Client: The target is the Clp protease adapter ClpS, from the Terrabacteria group: MPTTSTPPTTLTAAAPTLPVEAPDADVEEHTDLDQPWNVIVWNDPVTLMSYVVYVLRKLFGYDEATATQLMLQVHHEGKAVVASEPREKAEHYVSRLHAHGLHATLSRA

The starting design is an 89-residue minibinder: SLSKFNLPGGIRVFLGNDPGQNKAYVAIEAKTEKEAKKLLEETIEVGKNSPYKLKEEDYSAKIEPYGAVLVVKSKFYDEIKKYLERLAN

Predicted structure:
């Protein structure tokens, strides 16, 4: 039985929890929903520049100019922040980037 | 501003100009490191022969197995663009 937040008024039948353990009506409100995580793509010298542009456009819906600028950062600076999202969404993007063969990590913004 | 050039031999070049940062970027994608390096060196020579006379201390370059990146000051953008246009035609 998950407990609610510090005040007793949060003791509801559907207690807020950290993710995945209970169907809680306020799960999003007790997470770091407003705290962004950076999705970082790291340079991989064997990955084609055009492929990086393609993946960024496909996954994030960026136009060609934006995706190309991010690709330039990846190859010139060694990495780029390609998105800033709530943690769960950022983790999803990192997983998708890995599935497309790109080297990606998270960091707290 | 960004331009893309498809050159003979399957070489692609992404040319960007960021006047706010006073940088122009030339990203070369090629099938081999030798091809990327060759075009990189040719592009540097265009800068050196331009009216603004690119110097060794004024650019950064990286070479990778299938590409190269050159960063110069924005004033070199136009001559590099003209060169790439001639190669693409």
């Amino acid at each position: 039985m998950p407990t609610t937040s510090t005040p007793p008024t949060t003791l509801t039948a559907a207690a807020p929890t950290l993710p995945v353990e209970a169907p809680d009506a306020d799960v999003e409100e007790h997470t770091d929903l407003d705290q962004p995580w950076n999705v970082i793509v790291w340079n991989d010298p064997v990955t084609l520049m055009s492929y990086v542009v393609y993946v960024l456009r496909k996954l994030f819906g960026y136009d060609e100019a934006t995706a190309t600028q991010l690709m330039l950062q990846v190859h010139h600076e060694g990495k780029a922040v390609v998105a800033s999202e709530p943690r769960e969404k950022a983790e999803h993007y990192v997983s998708r980037l890995h599935a497309h063969g790109l080297h990606a990590t998270l960091s707290r913004a | 501003s960004l331009s893309k050039f498809n050159l003979p031999g399957g070489i692609r070049v992404f040319l960007g100009n960021d006047p706010g940062q006073n940088k122009a970027y030339v990203a070369i994608e090629a099938k081999t490191e030798k091809e990327a390096k060759k075009l990189l060196e040719e592009t540097i020579e265009v800068g050196k022969n331009s009216p603004y006379k690119l110097k060794e201390e004024d650019y950064s370059a990286k070479i990778e197995p299938y590409g190269a990146v050159l960063v110069v000051k924005s004033k070199f953008y136009d001559e590099i663009k003209k060169y790439l246009e001639r190669l693409a035609n």

Where do they meet?

Consultant: The binder lays a sheet across the target's helices, which present M49, S50 and a stretch from E64 to H76. A binder loop meets target loop residues P45, V46 and L48, with target N43 nearby. Both chains have an E64, so watch which is meant. Every structure and binding change here is a computational prediction, not an observation.

Client: What does P65->E do in that binder loop?

Consultant: The mutant ranks far lower than the start. Proline rests against target P45, whereas with glutamate no reliable bound arrangement emerges. A flexible, charged residue probably sacrifices both the loop's shape and a nonpolar contact. The start remains the parent, the design that receives the next mutation.

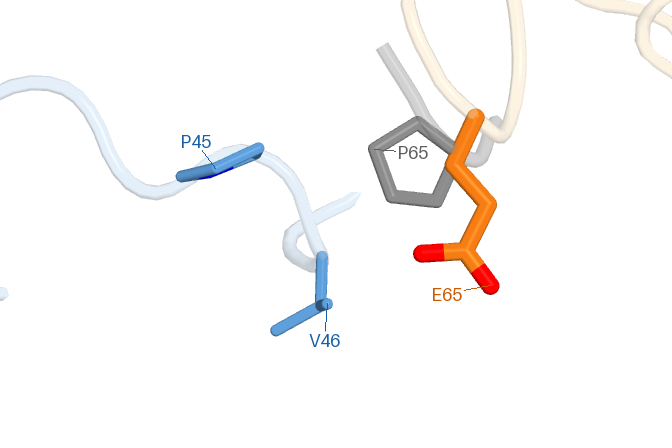
Binder P65->E near target P45 and V46, with the old side chain gray, the new one orange and target residues blue. In every panel, a dashed line is a polar contact in that particular model; the text follows the consensus of the predictions, so the two can differ.

Client: And A27->G, in the binder's third strand?

Consultant: The modelled interface improves greatly, and this becomes the parent. Alanine packs against target M49, while glycine only grazes M49 and L72. Less contact does not itself explain the gain, but removing the methyl may let the sheet settle more comfortably over the target.

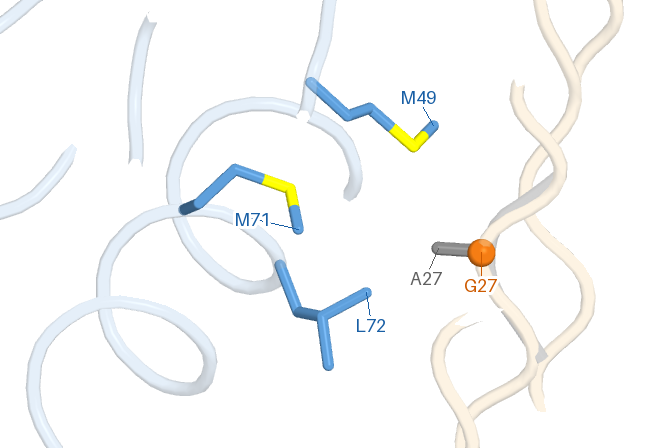
Binder A27->G with target M49, M71 and L72.

Client: How does E64->I fare in the binder's fourth strand?

Consultant: It ranks far lower. Glutamate hydrogen-bonds to target N43 and H75 and lies against P45. The mutant cannot be placed with confidence, plausibly because isoleucine's side chain cannot make those bonds.

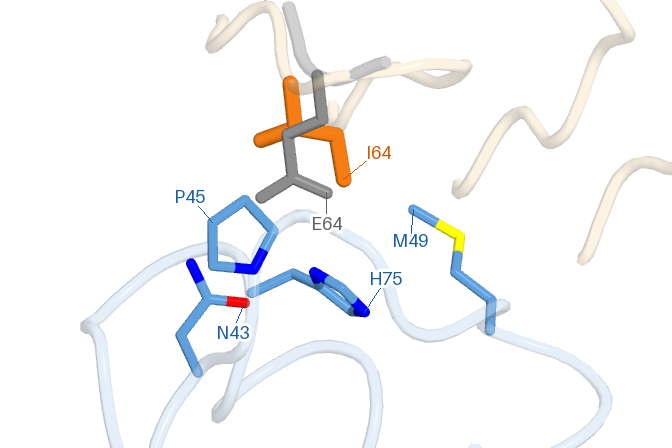
Binder E64->I with target N43, P45, M49 and H75.

Client: What about binder E64->D, which keeps the charge?

Consultant: The modelled interface deteriorates sharply. Aspartate hardly reaches target H75, the hydrogen bonds disappear, and binder P65 loses contact with target V46. Charge alone seems insufficient when the side chain is one carbon shorter.

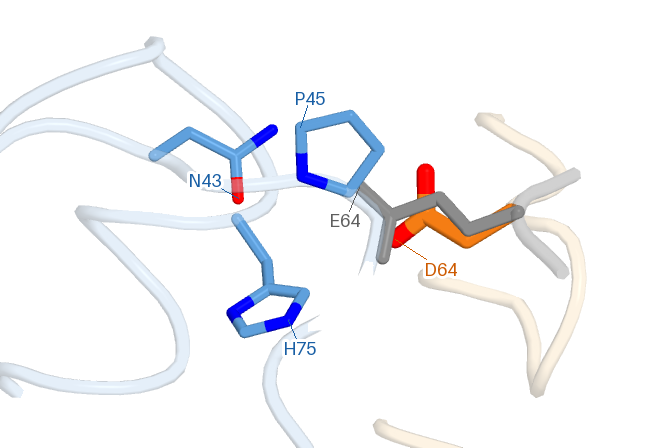
Binder E64->D beside target N43, P45 and H75.

Client: And binder E64->P?

Consultant: This ranks far below the parent too, with no dependable placement on the target. Proline cannot replace the bonds to target N43 and H75, and it may also distort the strand.

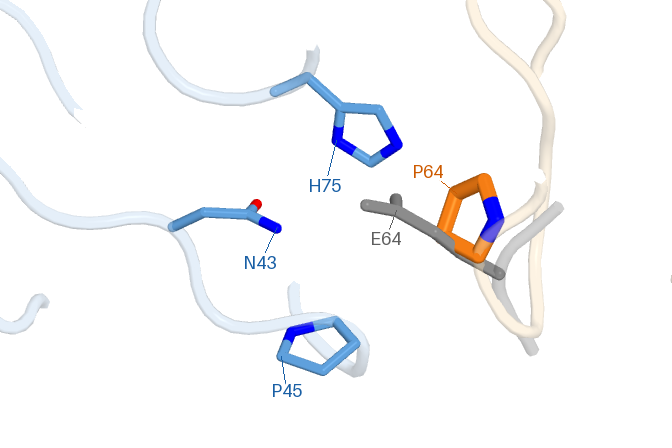
Binder E64->P with target N43, P45 and H75.

Client: What happens with D18->L, in the binder's second strand?

Consultant: It ranks higher and is carried forward. Aspartate has no lasting target contact, but leucine packs against target Q69. Binder L2 also gains contact with target E64, and binder Y25 with target H76. Glutamine has a polar tip on a hydrocarbon stem, which may give leucine a suitable surface.

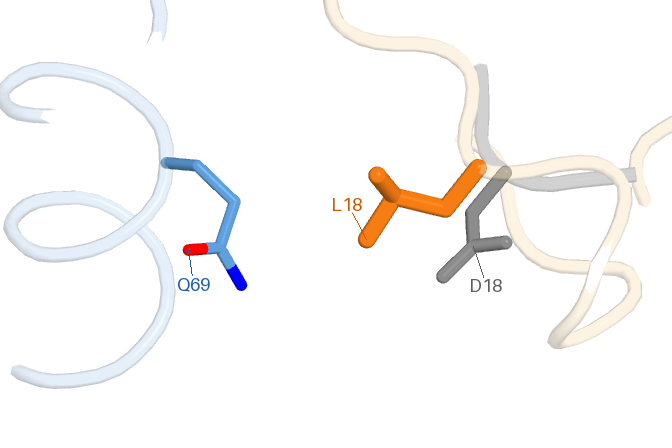
Binder D18->L beside target Q69.

Client: Suppose that leucine then changes, L18->V?

Consultant: The ranking is essentially unchanged, so leucine stays. The shorter valine only brushes target Q69. That suggests leucine's advantage over aspartate owes less to this contact than to shedding a charge or suiting the strand better, which valine also does.

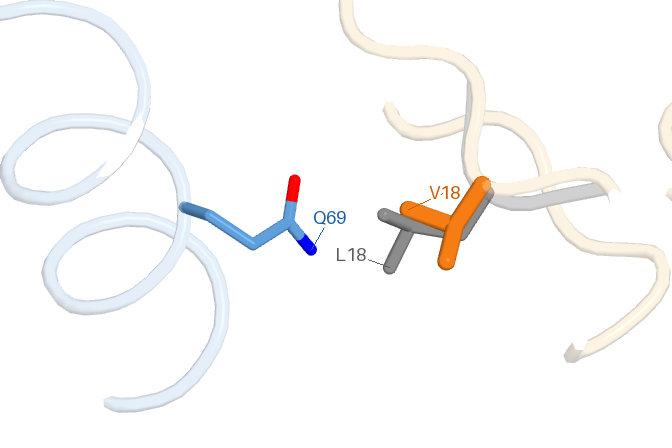
Binder L18->V beside target Q69.

Client: What about E29->D, in the binder's third strand?

Consultant: The modelled interface deteriorates badly. Glutamate packs against target L48 and hydrogen-bonds to the backbone of M49 and S50, and to the S50 side chain. Aspartate keeps all of this and adds packing against target M49, though binder Y66 loses target L48. The contacts hardly explain so large a drop; perhaps making the same bonds with a shorter arm strains the fit.

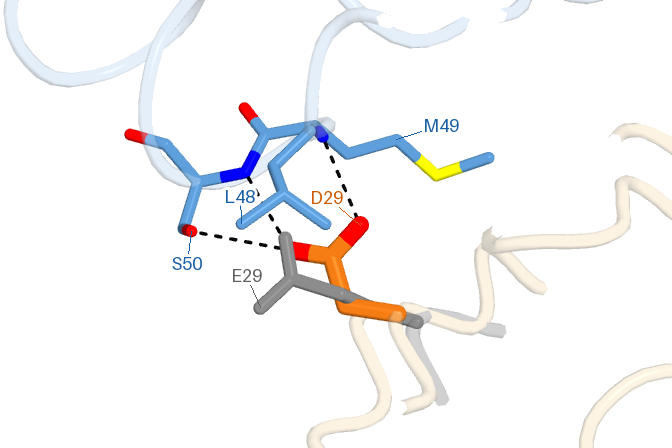
Binder E29->D with target L48, M49 and S50.

Client: How does V71->I do in the binder's fifth strand?

Consultant: It ranks lower. Both side chains sit against target H76, but binder Y25 loses its contact with that histidine. The extra carbon may crowd an already snug spot.

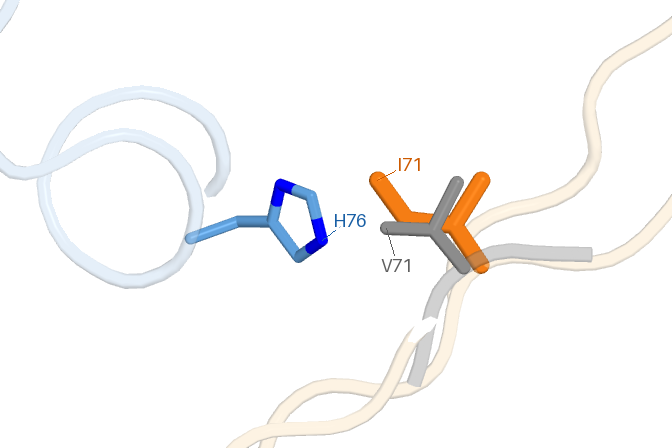
Binder V71->I beside target H76.

Client: And V69->Y, on the same strand?

Consultant: That mutant ranks far lower. Tyrosine touches target H75 and H76 just as valine does. However, binder S60 loses its hydrogen bond and packing with target H76, and binder K4 stops packing against target E64. The bulky ring probably pushes neighboring surfaces apart.

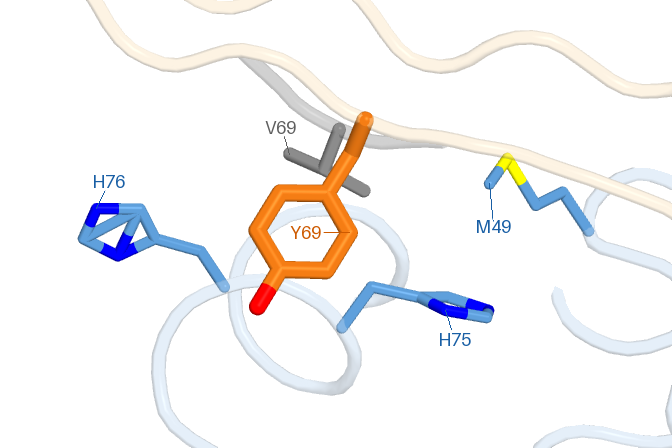
Binder V69->Y with target M49, H75 and H76.

Client: What does F14->V do in the binder's second strand?

Consultant: The modelled interface holds about level, and the parent keeps phenylalanine. Its ring covers target M49, S50, T68 and M71, whereas valine meets T68 and L72, and binder Y25 loses target H76. Despite the ring's broad footprint, a smaller hydrophobic group apparently serves as well.

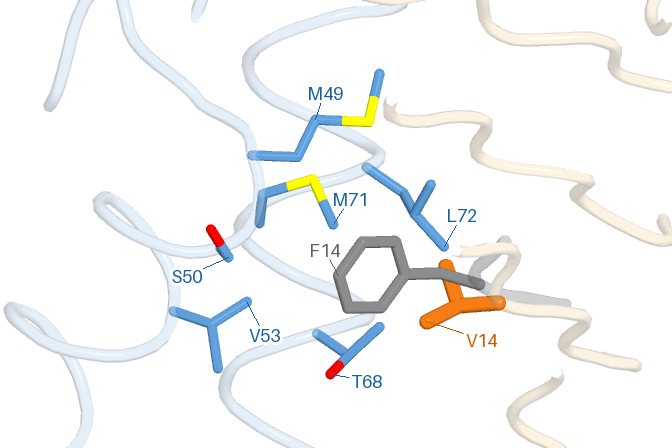
Binder F14->V among target M49, S50, V53, T68, M71 and L72.

Client: And K62->Y, in the binder's fourth strand?

Consultant: It ranks far below the parent. Lysine lies along target H76 and hydrogen-bonds to its backbone, while tyrosine keeps only the packing. Binder S60 and K4 also lose packing against target H76 and E64, respectively, although binder E29 gains some against target S50. A flexible amine likely reaches the backbone carbonyl where a rigid ring cannot.

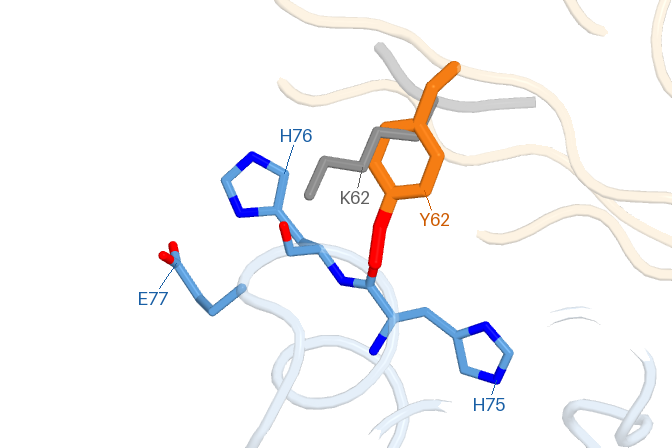
Binder K62->Y with target H75, H76 and E77.

Client: Returning to binder position 64, what about E64->V?

Consultant: The modelled interface deteriorates severely. Valine gives up target N43, P45 and H75 and merely skims M49. Binder P65 and Y66 both lose target V46, and binder K4 no longer packs against target E64. Taken with the other substitutions here, this suggests a need for both glutamate's reach and its polar end.

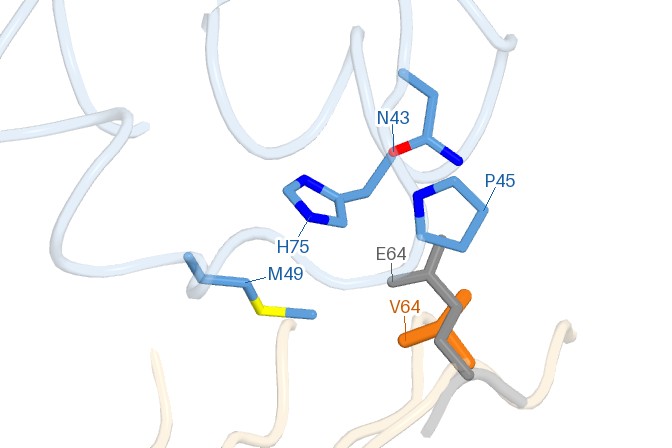
Binder E64->V with target N43, P45, M49 and H75.

Client: How does R12->N fare in the binder's second strand?

Consultant: It ranks about the same and is not kept. Arginine hydrogen-bonds to target S50 in the starting design but scarcely touches it in this parent, and asparagine makes no persistent contact. Binder E29 gains packing against target S50, while binder K4 loses its packing and salt bridge with target E64. Neither the arginine nor that bridge appears essential.

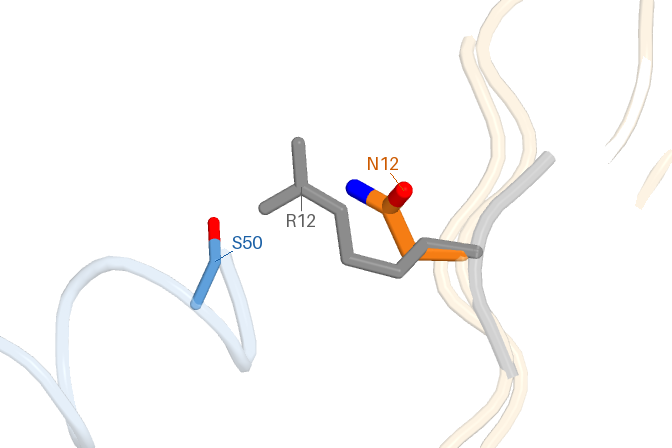
Binder R12->N beside target S50.

Client: What about G16->L, further along that strand?

Consultant: The modelled interface improves, making this the parent. Glycine has no stable contact, whereas leucine reaches target Q69 and L72. It probably fills empty space against the helix with nonpolar surface, outweighing the contact lost between binder Y25 and target H76.

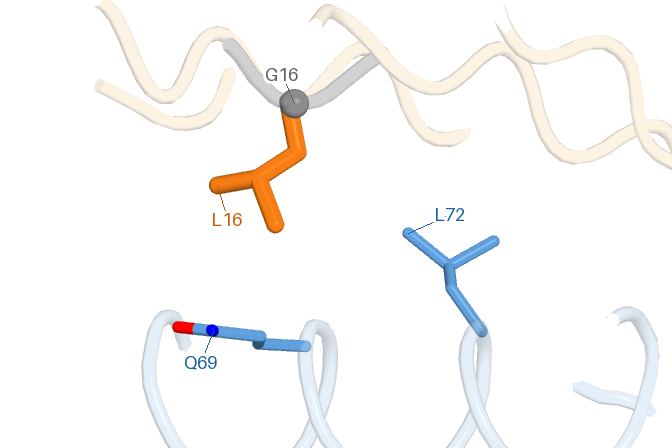
Binder G16->L with target Q69 and L72.

Client: And L16->F at the same position?

Consultant: The two rank about equally, so leucine remains. Phenylalanine keeps target Q69 and L72, adds A65, and restores binder Y25's contact with target H76. Once the space is occupied, more contact seems to add little.

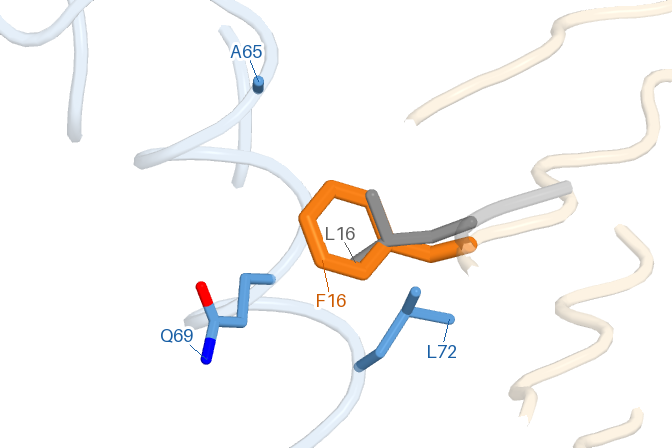
Binder L16->F with target A65, Q69 and L72.

Client: Which design is best overall?

Consultant: The one carrying A27->G, D18->L and G16->L. It ranks far higher than the start, and its interface is predicted with confidence. Its sequence is: SLSKFNLPGGIRVFLLNLPGQNKAYVGIEAKTEKEAKKLLEETIEVGKNSPYKLKEEDYSAKIEPYGAVLVVKSKFYDEIKKYLERLAN

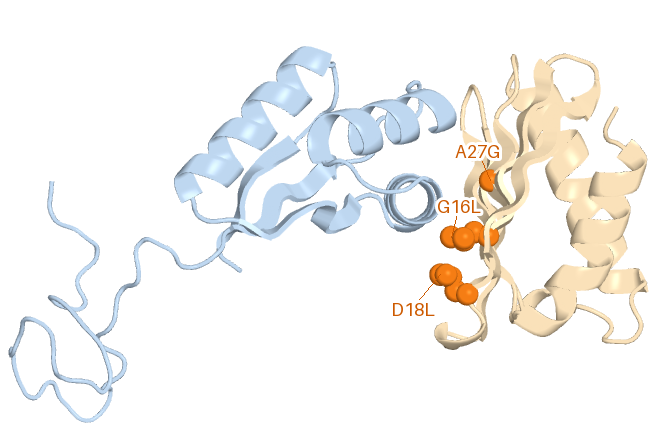
The whole final complex, with the target pale blue, the binder pale orange and side chains that differ from the start as orange spheres.

Client: So what does this target want from a binder?

Consultant: The predictions favor polar side chains of just the length needed: binder E64 for target N43 and H75, binder E29 for the target backbone at M49 and S50, and binder K62 for the backbone of target H76. They also favor keeping binder P65 against target P45 and V46.

Across the binder's sheet, the preferred size varies with position. Glycine suits 27, opposite target M49, and valines suit 69 and 71, against target H76. Leucine or phenylalanine suits binder position 16, and leucine or valine suits 18, both near target Q69. Binder positions 12 and 14 tolerate the smaller residues tried.

For predicted binding, avoid shortening the binder's glutamates at 29 and 64, making 64 nonpolar, putting glutamate at 65 or tyrosine at 62, and adding bulk at 69 or 71.